# Fitting a nanobody to Toxoplasma gondii catalase

The target is a segment of catalase from Toxoplasma gondii. The site combines several helices, bearing both hydrophobic and polar side chains, with a loop near the segment's N-terminus.

Target sequence: MYNQNSIDWFPPHFFRQDFEQPGNFYRTVLSEPEREALIGNIAEHLRQARRDIQERQVKIFYKCDPEYGERVARAIGLPTAACYPAKM

Starting nanobody (VHH): EVQLVESGGGLVQAGGFLRLSCELRGSSVLLNPMAWFRQAPGKEREFVAGMFFYTTYAEFVKGRFTISRDNAKSTVYLQMSSLKPEDTAIYFCARSSRPFFGYMSLSDFYWGRGTQVTVSS

Predicted starting complex, target first:
């Protein structure tokens, strides 16, 4: 849909270079109870997505913060290895 | 049940200020992607500002509007300044059900009822 705000309000160009802001949000803005609640909310919705989307998302969360990515992976039932770049 | 309640709209003179409020009931504004959209008569609904991991503004805002939140009140605000007649529209608060990265379309949002903003010349 070209004429609604169909472009990501997190634009792809912007995302390529800015994992630090979401990482700082996780580490410093959220308290631990809020982190746990956010992980639960992410997992509730992300479990409904296709496996390839889930794998892409956990890698993005991991780039923001390793703990963040691993917690999301565990919460959706993916092995934490899914967070890591592919190995030879 | 998650609900959105907008308020703060009204009639204001050009160059004026207005603050819109959106209370999120049933969840926290810290845990949900929140956004403001607007729709002028005869036009499509358009993105104004968003807040979650980032704050994001549409290009037309050009520093005139600021989105913020008060977690204790579960409320997001849109502080509007230097208002112009072309800012006249119904302003909608929106919550996304997708608390992760990537592309969102209008169908990914739950919408408030909207609050009318009218800017007179």
């Amino acid at each position: 849909m070209y004429n609604q705000n169909s472009i990501d309000w997190f634009p792809p160009h912007f995302f390529r270079q800015d994992f630090e802001q979401p990482g700082n949000f996780y580490r410093t803005v959220l308290s631990e109870p809020e982190r746990e609640a956010l992980i639960g909310n992410i997992a509730e919705h992300l479990r409904q997505a296709r496996r390839d989307i889930q794998e892409r998302q956990v890698k993005i969360f991991y780039k923001c913060d390793p703990e963040y990515g691993e917690r999301v992976a565990r919460a959706i039932g993916l092995p934490t290895a899914a967070c890591y770049p592919a190995k030879m | 049940e998650v609900q959105l309640v907008e308020s703060g709209g009204g009639l204001v003179q050009a160059g004026g200020f207005l603050r819109l409020s959106c209370e999120l009931r049933g969840s926290s504004v810290l845990l949900n992607p929140m956004a403001w959209f607007r729709q002028a008569p005869g036009k499509e609904r358009e993105f104004v500002a968003g807040m979650f991991f980032y704050t994001t503004y549409a290009e037309f805002v050009k520093g005139r509007f600021t989105i913020s939140r008060d977690n204790a009140k579960s409320t997001v605000y849109l502080q509007m300044s230097s208002l112009k007649p072309e800012d006249t529209a119904i302003y909608f608060c929106a919550r996304s059900s997708r608390p992760f990265f990537g592309y969102m379309s209008l169908s990914d949002f739950y919408w408030g009822r909207g609050t009318q903003v009218t800017v007179s010349s």

Numbering is sequential along each chain, not by an antibody scheme. Every structure and every effect on binding here is computed rather than measured.

Initially, the binder's CDR1 lies against target F25, L30, E34 and L38, while CDR2 meets the area around target F10 and P22. CDR3 reaches from the target's loop to its H45, Q57 and F61. Each variant is made from, and compared with, the working design, meaning the best so far.

## CDR1 and the CDR3 aromatics

The first variant pairs N32H with F101M, and predicted binding is reduced. Binder position 32 only grazes target N41 either way. Binder F101 sits against target P22, I60, F61 and C64, with a backbone hydrogen bond to Q57, and methionine trades all that for contact with target F10. Losing the ring is the likelier cause, though the mutations are not separated.

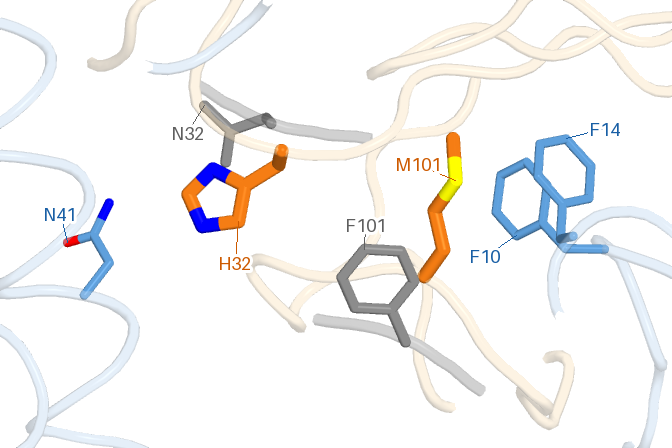
F101M and N32H near target F10, F14 and N41, with the old binder laid onto the new pose (old side chains gray, new ones orange, target residues blue). Throughout, dashed lines are the polar contacts of just the one model drawn; some don't hold up in repeat predictions, and the text doesn't count them.

With M34R, predicted binding is greatly reduced. Binder M34 hardly reaches target W9, yet the variant has no reliable docked position. Lost contacts cannot explain this; arginine may disturb the nanobody's own packing.

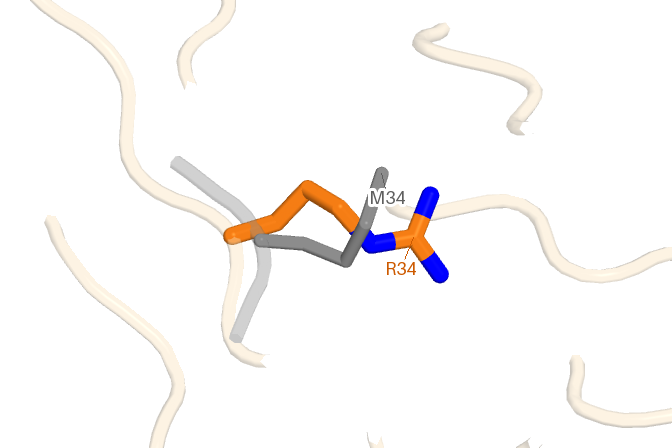
M34R, with no target residue close enough to draw.

F100Y improves predicted binding and enters the working design. Both rings rest against target H45, L46, Q57 and F61. Elsewhere, contacts form with target P11 and F25, and binder S97 loses its backbone hydrogen bond to target H45. A hydroxyl may suit this partly polar patch, but the contacts offer no clear explanation.

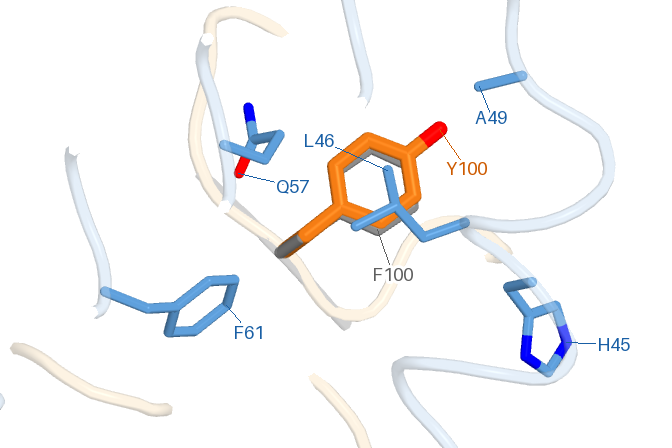
F100Y among target H45, L46, A49, Q57 and F61.

Combining the reversal Y100F with M104F reduces predicted binding. Binder position 100 keeps its partners, while F104 stays on target W9, leaves F10 and gains a backbone hydrogen bond with I7. Hydrogen bonds to target N41 and D18 disappear. Undoing the previous gain could suffice to explain the result, so the effect of M104F is uncertain.

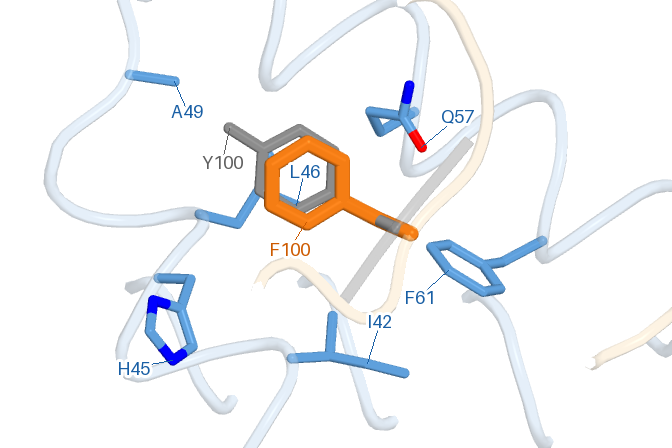
Y100F beside target H45, L46, Q57 and F61.

## CDR2 and the loops facing the helices

T56V and P99G together improve predicted binding, and both are carried forward. Binder position 56 moves from target P11 to W9, while glycine gives up most of proline's contact with target N41, I42 and H45. The pose shifts, bringing binder L31, F47 and F52 onto target E34, I7 and F25, respectively. Glycine's flexibility might allow this resettling, but neither mutation can be credited alone.

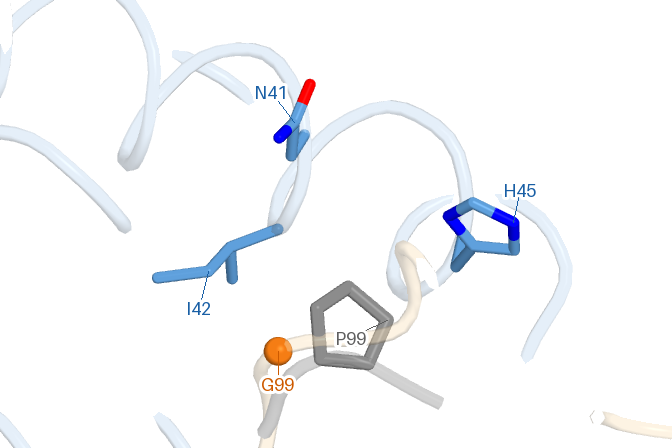
P99G beside target N41, I42 and H45.

L30Y with G102V sharply reduces predicted binding, leaving no trustworthy pose. In the working design, binder L30 lies on target F25, V29 and L30, and binder G102 shares a backbone hydrogen bond with target F10. Either larger side chain might crowd its surroundings.

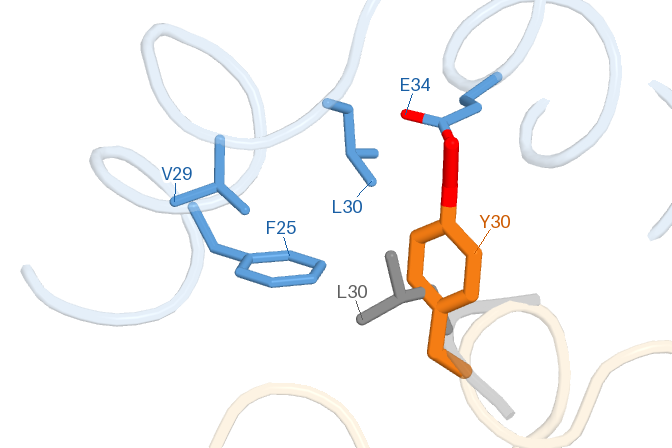
L30Y near target F25, V29, L30 and E34.

Y54N gives improved predicted binding and is kept. The tyrosine lies against target D18, Q21 and P22 and hydrogen-bonds to the D18 backbone. Asparagine instead hydrogen-bonds to target W9, including its backbone. A short polar side chain seems to suit this loop, even though binder Y103 loses a hydrogen bond to target D8.

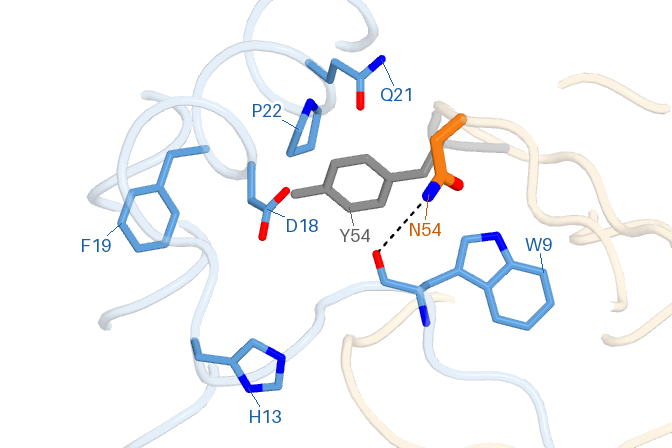
Y54N with target W9, D18, Q21 and P22.

For L30R, predicted binding is reduced. Arginine keeps contact with target L30 and forms a salt bridge with target E34, but leaves target F25, while binder L31 comes off target L38. Here the new charge pair apparently fails to repay the lost hydrophobic packing.

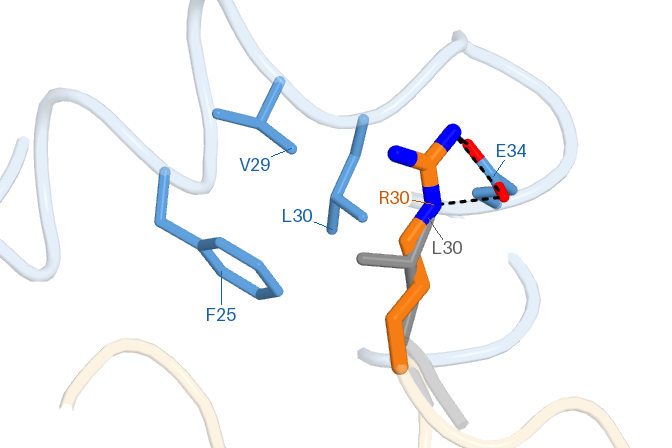
L30R beside target F25, V29, L30 and E34.

G99L reduces predicted binding. Leucine presses against target N41 and I42, where glycine makes little contact. However, binder F52 loses target L38, and binder R98 loses target H45. Filling the space may displace more useful neighbours.

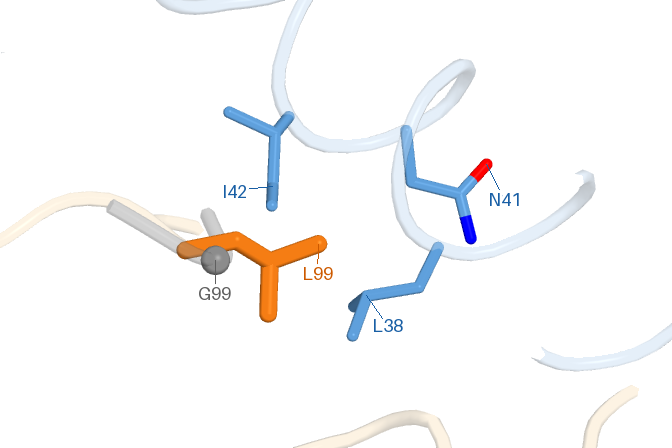
G99L near target L38, N41 and I42.

## Along CDR3

The combination of F52E, Y100E and Y103F greatly reduces predicted binding, and the nanobody cannot be placed with confidence. Beforehand, binder F52 covers target W9, F25 and L38, binder Y100 occupies the patch around target L46 and F61, and binder Y103 meets target Y2 and S6. Putting carboxylates on largely hydrophobic surfaces is a plausible cause, although no mutation is isolated.

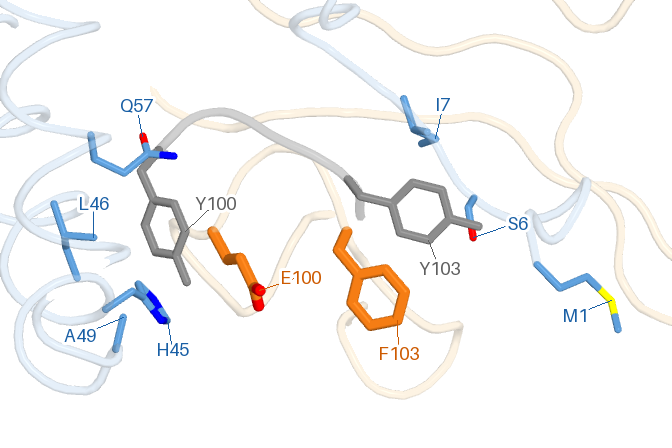
Y103F and Y100E laid onto the earlier design's pose, near target S6, I7, H45, L46 and Q57.

With F101Y alone, predicted binding is strongly reduced. Phenylalanine nestles among target F10, P22, I60, F61 and C64. Tyrosine only brushes target W9, F10 and Q57, and the backbone hydrogen bond to Q57 is gone. Unlike the patch around binder position 100, this nonpolar pocket seems to lack room or a partner for a hydroxyl.

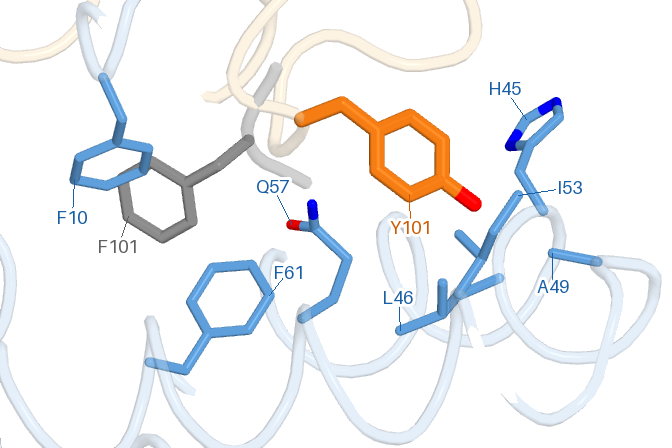
F101Y with target F10, H45, L46, Q57 and F61.

R98Y plus L106T leaves predicted binding much reduced. Binder R98 rests on target H45 and binder L106 on target N5, and both replacements keep only a glancing contact. Binder F52 also loses target L38. This variant alone cannot show which mutation matters more.

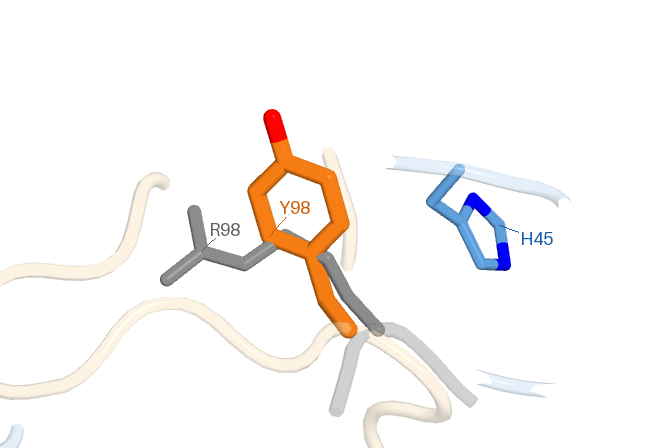
R98Y beside target H45.

## CDR1 and the edges of the site

Introducing L30R, P33R and V56T improves predicted binding, so all three join the working design. Binder R30 exchanges target F25 and L30 for contact with V29 and a salt bridge to E34. Binder position 33 leaves target W9, position 56 loses a faint contact with target D8, and neither finds a steady partner. Target W9 now meets binder F47 in place of F52 and M104. Since L30R alone is unfavorable, the gain appears to depend on one or both of its companions.

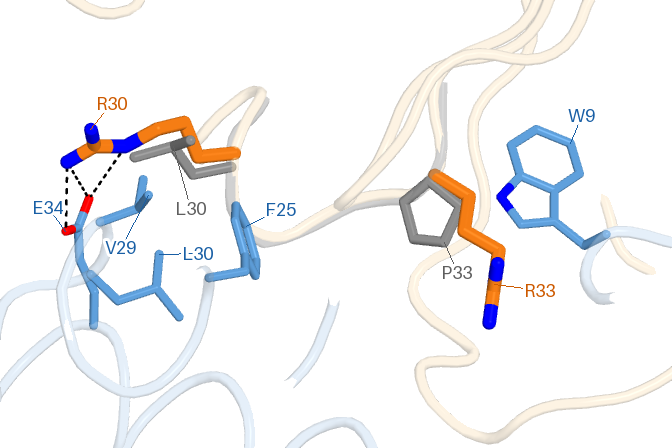
L30R and P33R with target W9, F25, V29, L30 and E34.

L31V greatly reduces predicted binding. Leucine reaches target E34 and L38, whereas the valine variant has no dependable pose. Valine is also hydrophobic, but is shorter and branches nearer the backbone, which suggests that reach and shape matter here.

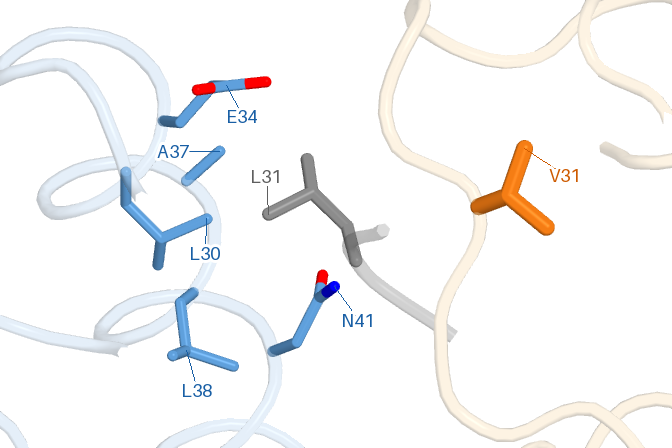
L31V laid onto the earlier design's pose, near target L30, E34, A37, L38 and N41.

When R30H, G50S and F101Y come together, predicted binding is sharply reduced. Histidine replaces the salt bridge to target E34 with a hydrogen bond, and serine adds only a slight touch on target W9. Tyrosine retains target I60, F61 and the hydrogen bond to Q57, but loses P22 and C64. Its earlier result makes F101Y the leading suspect, though the others may contribute.

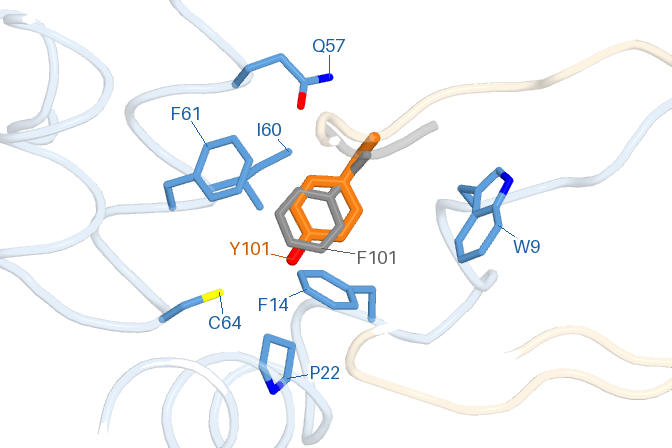
F101Y among target P22, Q57, I60, F61 and C64.

L106T by itself leaves predicted binding essentially unchanged and is not adopted. Both side chains merely skim target N5. This points toward R98Y as the cause of the earlier paired loss, although the working design has changed in between.

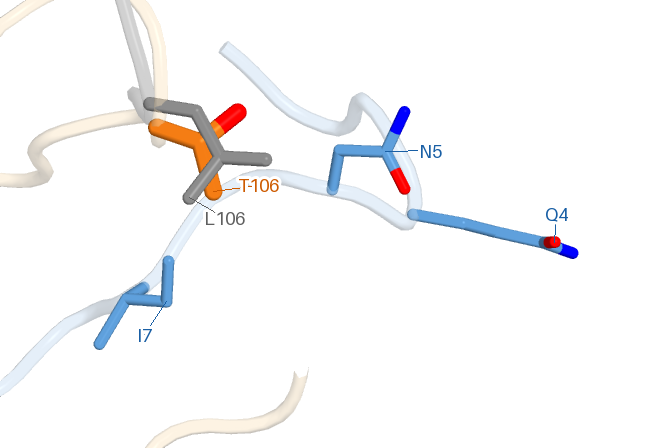
L106T near target Q4, N5 and I7.

## The interface as a whole

The best design carries L30R, P33R, Y54N, P99G and F100Y, with position 56 back at threonine. Its predicted binding is greatly improved over the start, and its interface is modelled with confidence.

Final nanobody: EVQLVESGGGLVQAGGFLRLSCELRGSSVRLNRMAWFRQAPGKEREFVAGMFFNTTYAEFVKGRFTISRDNAKSTVYLQMSSLKPEDTAIYFCARSSRGYFGYMSLSDFYWGRGTQVTVSS

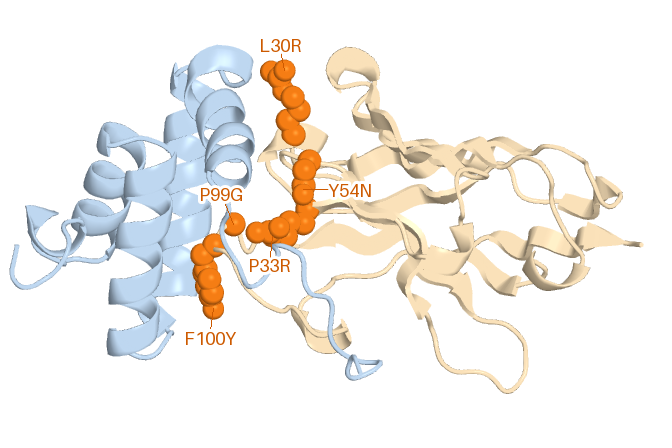
The final complex, with the target pale blue, the binder pale orange and side chains that differ from the start as orange spheres.

The predictions favor a binder built around neighbouring CDR3 rings: phenylalanine at 101 against target P22, I60, F61 and C64, and tyrosine at 100 against target H45, L46, Q57 and F61. Leucine at binder position 31 extends the hydrophobic contact to target L38. Binder F52 and F53 cover target F25, and binder R98 rests on target H45, though none of these is tested alone. Binder F37, F47, M104 and F109 hold the target's loop at I7.

Around that core, the predictions favor asparagine over tyrosine at binder position 54 and glycine over leucine at 99. Arginine at 30, paired with target E34, is favored only alongside its companion mutations. They argue against a hydroxyl at 101, a shorter side chain at 31 and arginine at 34. Less certainly, since the evidence comes from combined mutations, they also disfavor acids at 52 and 100, tyrosine at 98, and tyrosine at 30 together with valine at 102.